Researcher: What surface does this nanobody cover on its target, a GNAT family acetyltransferase from Terriglobus?

Target: MIIRPVEDDDIVPMVKIRAVEWGDEAYWLNRITAYRDGRVSPQFGLPERALFVAVEDDSIVGFVAGNKTTRHNCQGELEWLNVAANKRGRGIADQLIARMGAWFVEQGAGRICVNAAVDNVAARRVYSRCGAEPMNDHWMIWADARRIAPPPSM

Starting nanobody: QVQLQESGGGLVQAGGSLRLSCAASGRTDDAYEVGWFRQAPGKEREFVAAVYWGDGSTYNADSVKGRFTISRDNAKNTVSLQMNSLKPEDTAVYYCAAQLSEGDIKTGYTYWGQGTQVTVSS

The predicted pose of the binder on its target:
């Protein structure tokens, strides 16, 4: 498995993974494309952004997106994290988070926020084991992007 | 934690236009999506349109595509629904709704306004 920056041919596979849980391929195609192209930004988002894909056997199995921000007195925001349903539980999310963390460090972004509802136990568990702490019922924070780390591998 | 108040409803002839507004207050910097729903007499509440508060990405129900436009104004913490080419079947109470965390764009709403009546006469 490799993790690399997004390429044009990756967008449709990414949308399919995202839309499995969130329901509308046309909506996510437009939103992910506009975000990647810099045509739109999240609230308080700055232009600097990155998207990385996880590739296994020439297939996209997950992706992560994030941008610089001023939200919540943070300098980075993790926007999306998705892993294909049949590839979960293998540490792919943790590796994607670590790659995004390295990008935030490269950008000089220390504090990182992510939107995850308190009742989204699976997402919060992933972020917590990579070092994020709760901020409120909707957001979690890494106080220092340099400390974003996957759990020890086997 | 967020409060929503609709305005702009009223009586209009078929083919006319109305603009609804939804004023949001409270923790609006956490808002994820804001949507419009409507409920006609004797019918279930139905999804009309949604906008992602962050980047303004929108999604419209098929029944209103090309006629209704949802938009946001972050400086005023408002979301608007421009309704053009109105038909008698658009008559309903229109509700503004919000979700503060990532959720289903049609069903993930937990905060609701009081509603505003729209009546389209033949």

Modeller: It spans helices, strands and loops, mixing aromatics such as W22, Y27, H138 and W139 with charged residues such as R18, R31 and E79. Numbering is sequential along each chain, not an antibody scheme. All structures and outcomes here are computed, and none has been checked by experiment.

Researcher: In the binder's CDR1, D30 hydrogen-bonds to target H72 and W139. What does D30->N do?

Modeller: Predicted affinity falls sharply, and the variant has no reliable placement. Asparagine keeps the shape but drops the charge, which may be part of what this site needs.

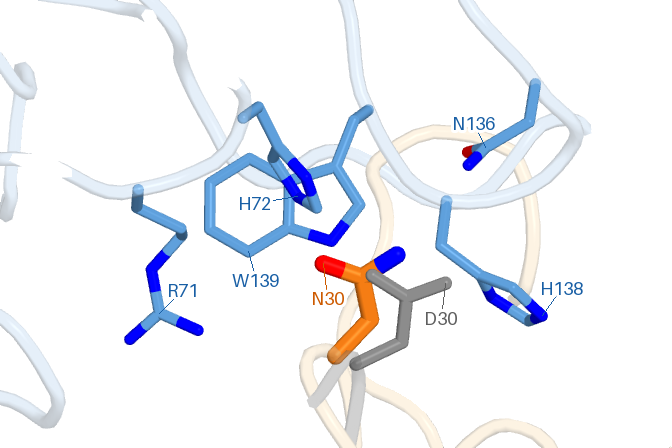
D30->N overlaid on the earlier pose near target H72 and W139, with the old side chain gray, the new orange and target residues blue. Throughout, dashed lines are the polar contacts of just the one model drawn; the text follows the consensus of the predictions, so the two can differ.

Researcher: And D30->L, at the same hydrogen-bonding position?

Modeller: It scores far below the starting design, again without a dependable pose. Leucine's side chain cannot hydrogen-bond, which probably leaves those polar partners unsatisfied.

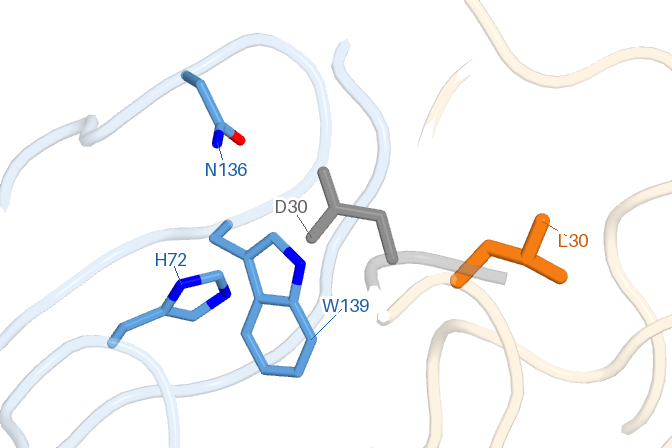
D30->L beside target H72, N136 and W139.

Researcher: Binder Y52 in CDR2 lies against target R31 and hydrogen-bonds to E79, while I105 in CDR3 rests on target Y27. What about Y52->I with I105->F?

Modeller: Predicted affinity drops steeply, and the binding geometry is unresolved. Losing a hydroxyl or crowding Y27 could be responsible; the pair cannot tell us which.

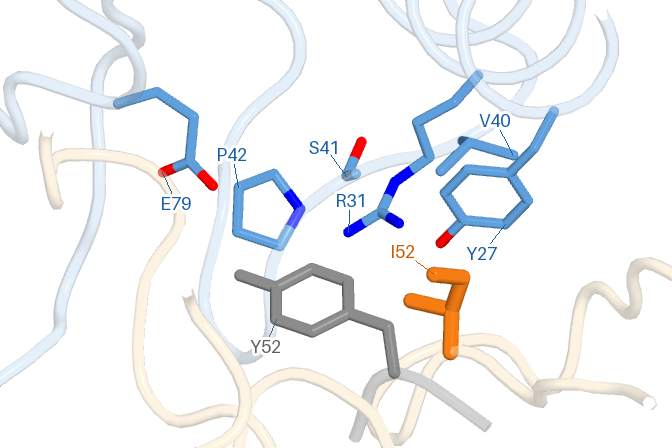
Y52->I with target R31 and E79.

Researcher: Binder T28 grazes target Q43. L100 leans on target H138, and its backbone hydrogen-bonds to N115. How do T28->N and L100->D fare together?

Modeller: They score far below the start, with no trustworthy pose. Putting a charge where leucine covered a ring may be costly, though neither substitution is isolated.

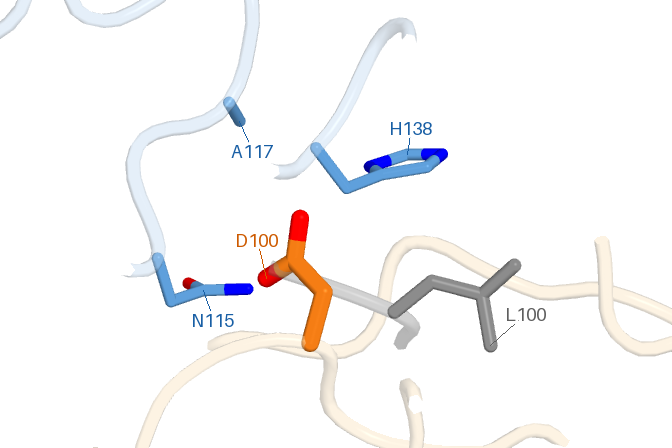
L100->D near target N115 and H138.

Researcher: Y59 in the binder's CDR2 contacts target D24 and Y27. What happens with Y59->R?

Modeller: Predicted affinity falls. Arginine still touches Y27, but it loses D24 and forms no salt bridge. Binder E33 and I105 also lose Y27, and W53 loses target Q43, so the tyrosine may help seat the neighbouring loops.

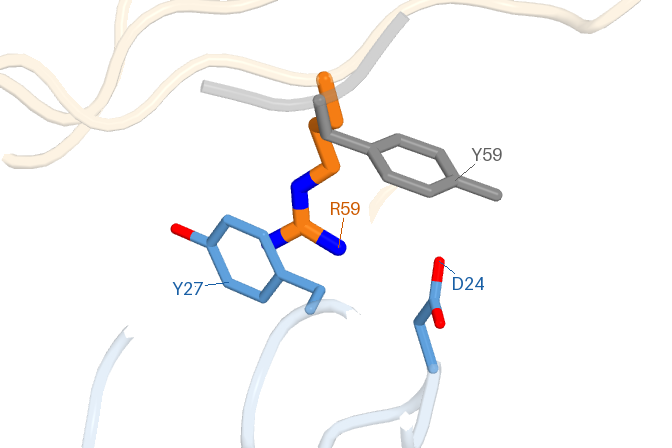
Y59->R beside target D24 and Y27.

Researcher: Suppose T28->I, at the edge of target Q43, comes with G103->N, where the binder's glycine just brushes target W22?

Modeller: The variant scores far below the start and cannot be placed with confidence. Such faint contacts explain little, although CDR3 might need glycine's flexibility.

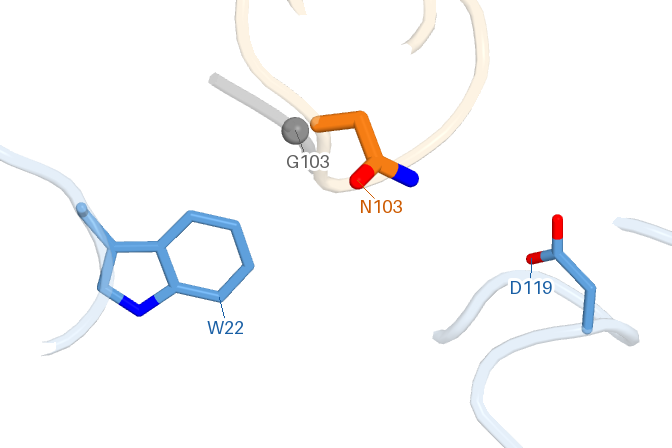
G103->N overlaid on the earlier pose, near target W22 and D119.

Researcher: What about L100->N alone, replacing the leucine next to target H138 and N115?

Modeller: Predicted affinity falls a long way, leaving no credible pose. Asparagine could still offer the backbone bond to N115, so the loss likely concerns leucine's nonpolar fit against H138.

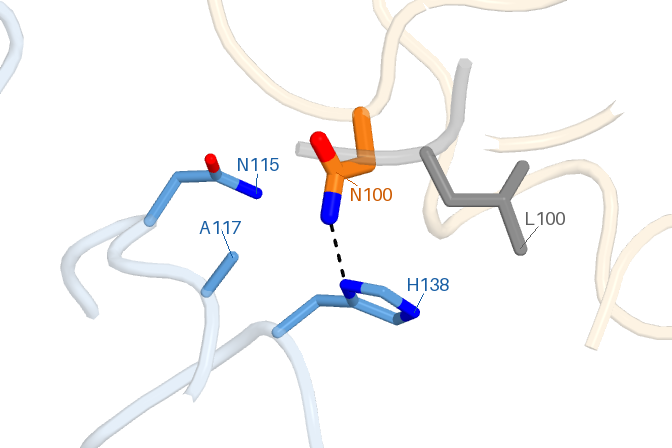
L100->N with target N115, A117 and H138.

Researcher: And I105->N, where the binder's isoleucine sits against target Y27?

Modeller: That scores far below the start, with its position on the target uncertain. A small polar amide is presumably a poor substitute for branched hydrocarbon against the ring.

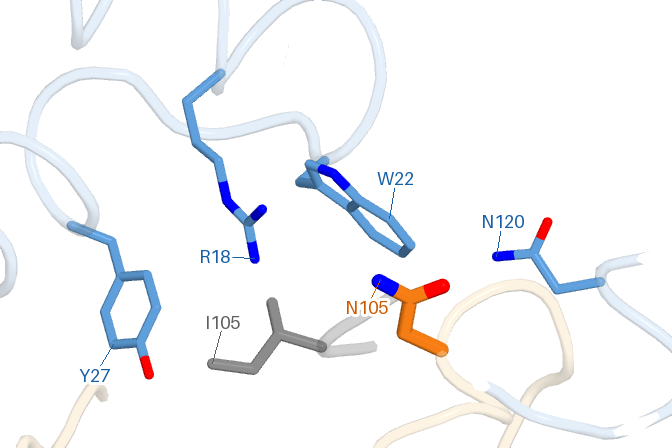
I105->N overlaid on the earlier pose, near target W22 and Y27.

Researcher: How does G103->V with I105->P do, changing the light touch on target W22 and the contact with Y27?

Modeller: Predicted affinity plunges, and no convincing pose emerges. Both substitutions restrict the backbone, so either could distort CDR3.

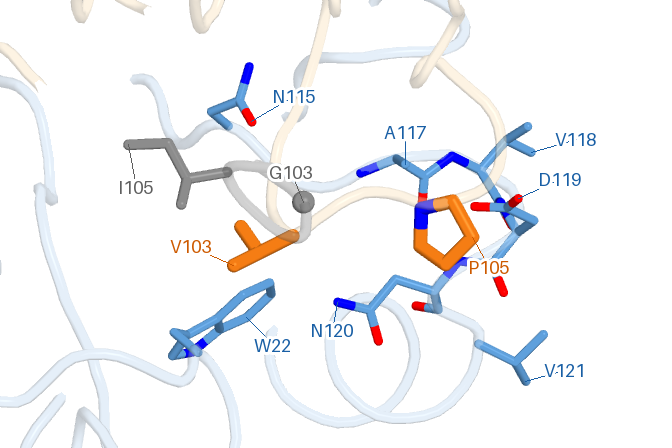
G103->V and I105->P overlaid on the earlier pose, near target W22 and A117.

Researcher: Binder E102 forms a salt bridge with target R18, lies against W22 and bonds to N115 through its backbone. What if E102->I accompanies G103->D, at the glycine skirting W22?

Modeller: The pair scores far below the start and has no settled pose. Isoleucine cannot keep the salt bridge, and an acid one position along evidently does not compensate, though it may do harm of its own.

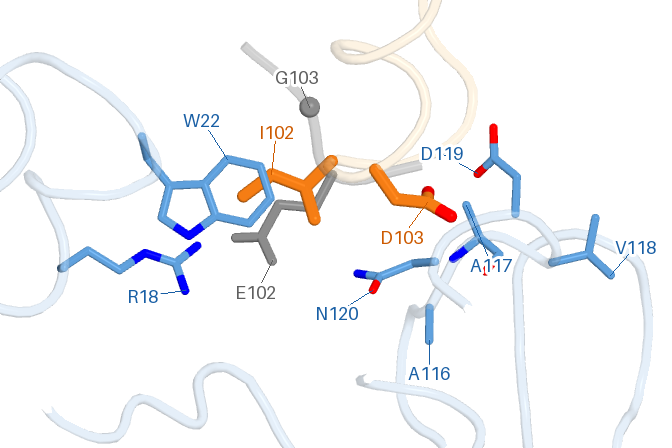
E102->I and G103->D overlaid on the earlier pose, near target R18 and W22.

Researcher: Binder Y52 meets target R31 and E79, and W53 contacts target Q43. What comes of Y52->R with W53->L?

Modeller: Predicted affinity rises, and this variant becomes the current lead. R52 hydrogen-bonds to target Y27, despite sitting near the like charge of R31, and L53 keeps the Q43 contact. CDR1 gains backbone bonds from T28 to target Q43 and from D29 to target H72. Binder E33 and S57 lose Y27, and D30's side chain loses its bond to W139. The gain may reflect a reseating of the loops, but neither substitution can take the credit alone.

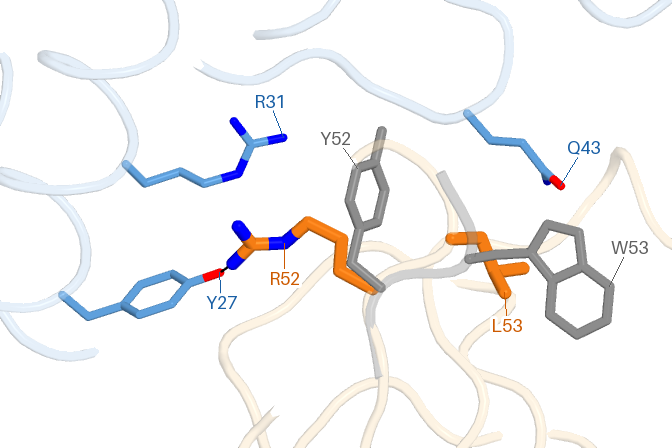
Y52->R and W53->L near target Y27, R31 and Q43, with the old binder overlaid on the new pose.

Researcher: In this lead, binder D30 hydrogen-bonds to target H72 and N136, and meets W139 through packing and a backbone bond. What does D30->E do?

Modeller: It scores far below the current lead, without a reliable pose. The charge is intact, so the extra carbon probably pushes the carboxylate past its partners.

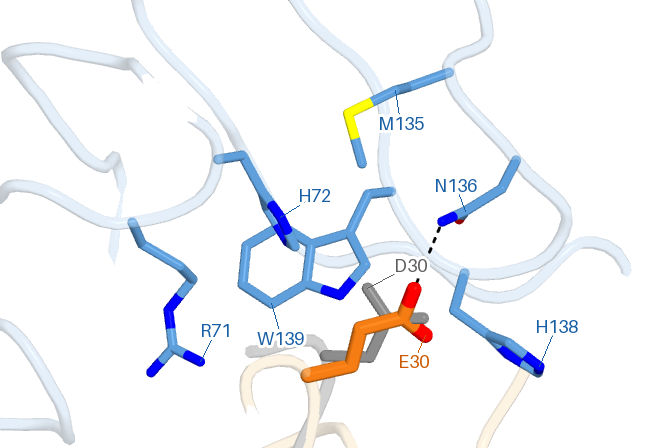
D30->E among target H72, N136 and W139.

Researcher: Binder Y32 rests against target N115 and W139, and D55 against target V40. What about Y32->D with D55->L?

Modeller: Predicted affinity falls. D32 touches target P42, bonds to the Q43 backbone and forms a salt bridge with R71, but sits close to acidic E77 and E79. L55 contacts target R39 and makes a backbone bond with S41. Binder D29 loses H72, and R52 loses its bond to Y27. Repulsion and lost aromatic packing may outweigh the new contacts, though the substitutions are not separated.

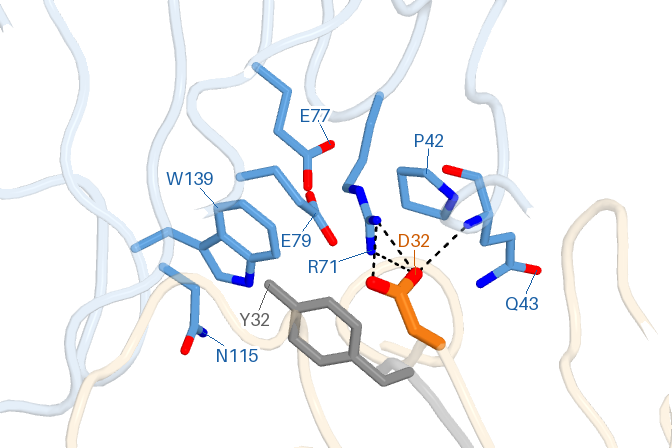
Y32->D with target R71, E77, E79 and W139.

Researcher: And D55->K with L100->H, changing the binder residues at target V40 and at H138 and N115?

Modeller: They score far below the current lead, with no dependable placement. Lysine reverses a charge near target arginines, and histidine puts a polar ring in leucine's place; either might be the cause.

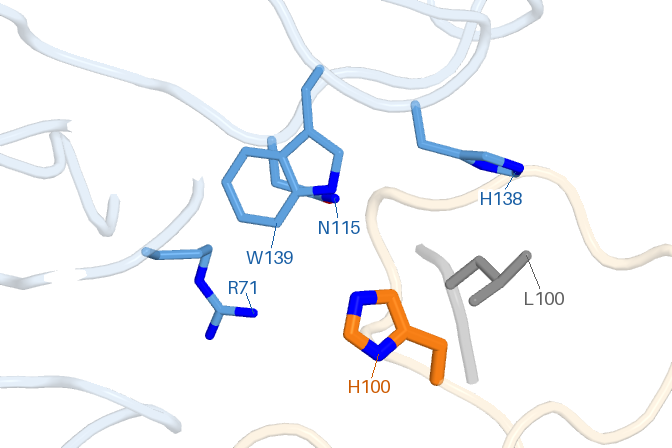
L100->H near target N115, H138 and W139.

Researcher: Binder G54 makes only glancing contact with target S41, P42 and Q43. What happens with G54->H?

Modeller: Predicted affinity falls steeply, and the pose becomes uncertain. There may be no room for a ring against that target loop, or the CDR2 turn may require glycine.

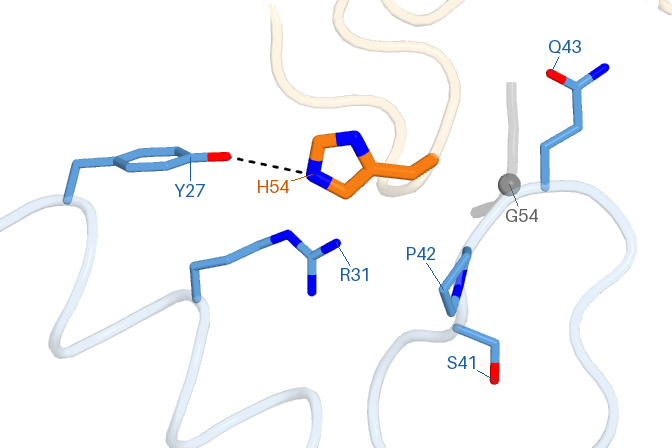
G54->H beside target S41, P42 and Q43.

Researcher: Binder L53 lies against target Q43. How does L53->I compare?

Modeller: It scores above the current lead and replaces it. I53 still contacts Q43. Binder R52 trades its bond to Y27 for one to target N30 and settles against R31, while Y59 regains Y27. Binder T28 and A31 lose backbone bonds to Q43. Branching nearer the backbone may shift CDR2 favorably, since the contact at position 53 itself does not explain the gain.

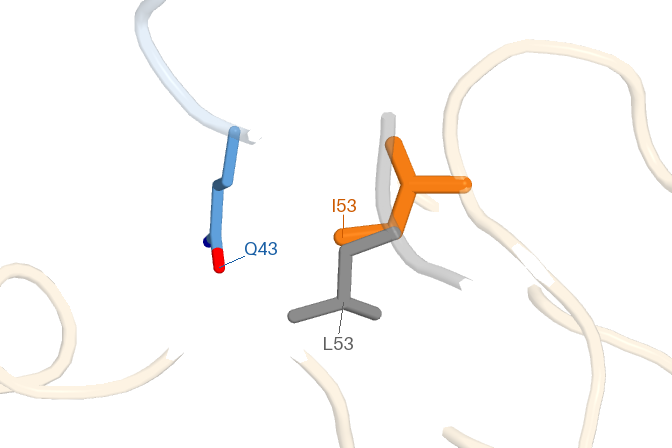
L53->I beside target Q43, with the old binder overlaid on the new pose.

Researcher: With I53 in place, binder D30 still bonds to target H72 and N136, and by its backbone to W139. What does D30->E do here?

Modeller: Predicted affinity again falls sharply, with no credible pose. The same result in both backgrounds suggests that the site is sensitive to side-chain length.

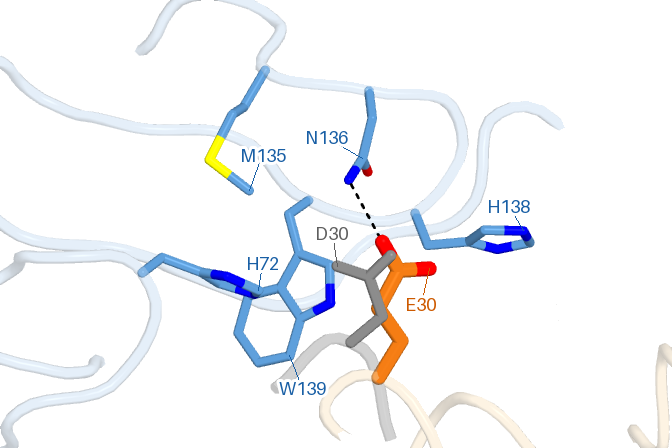
D30->E near target H72, N136 and W139.

Researcher: Binder E102 now hydrogen-bonds to target W80 as well as meeting R18, W22 and N115. What about E102->M together with D30->Q, at the H72 and N136 site?

Modeller: The variant scores far below the current lead and cannot be placed reliably. Methionine gives up the salt bridge and the W80 bond, while glutamine is longer than aspartate and neutral. Either could account for the drop.

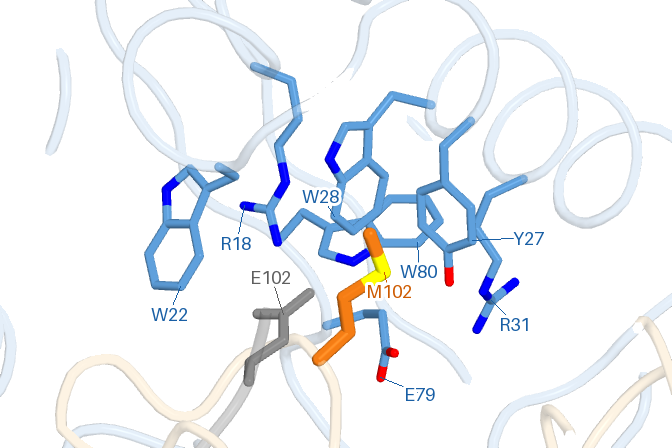
E102->M overlaid on the earlier pose, near target R18, W22 and W80.

Researcher: Which design comes out best overall?

Modeller: The one carrying Y52->R and W53->I, the latter reached by way of leucine. Its predicted affinity is far above that of the start, although the modelled interface is only moderately confident.

Final nanobody: QVQLQESGGGLVQAGGSLRLSCAASGRTDDAYEVGWFRQAPGKEREFVAAVRIGDGSTYNADSVKGRFTISRDNAKNTVSLQMNSLKPEDTAVYYCAAQLSEGDIKTGYTYWGQGTQVTVSS

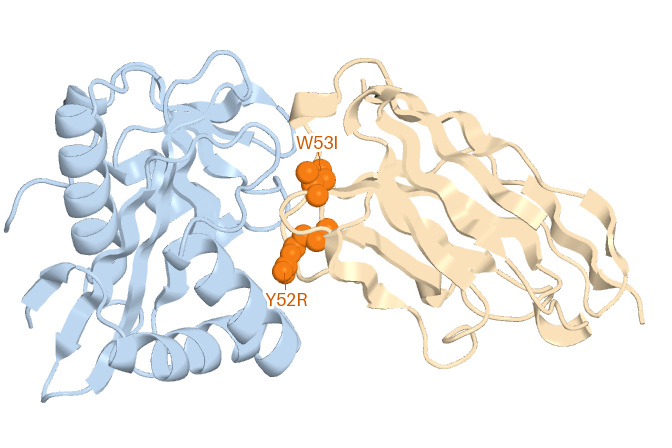
The whole final complex, with the target pale blue, the binder pale orange and side chains that differ from the start as orange spheres.

Researcher: What does this target want from a binder?

Modeller: In CDR1, the predictions favor aspartate at 30, short and charged, facing target H72 and N136. In CDR3 they favor nonpolar L100 against target H138 and I105 against Y27. They also support keeping acidic E102 at target R18 and W80, aromatic Y32 at N115 and W139, and glycine at 103, though those positions change only in pairs.

In CDR2, they favor isoleucine at 53 against target Q43, in the company of R52 near target N30, with glycine at 54 and tyrosine at 59 against Y27. They argue against lengthening or neutralizing binder D30, putting polar residues at 100 or 105, adding bulk at 54, and probably placing an acid beside target E77 and E79.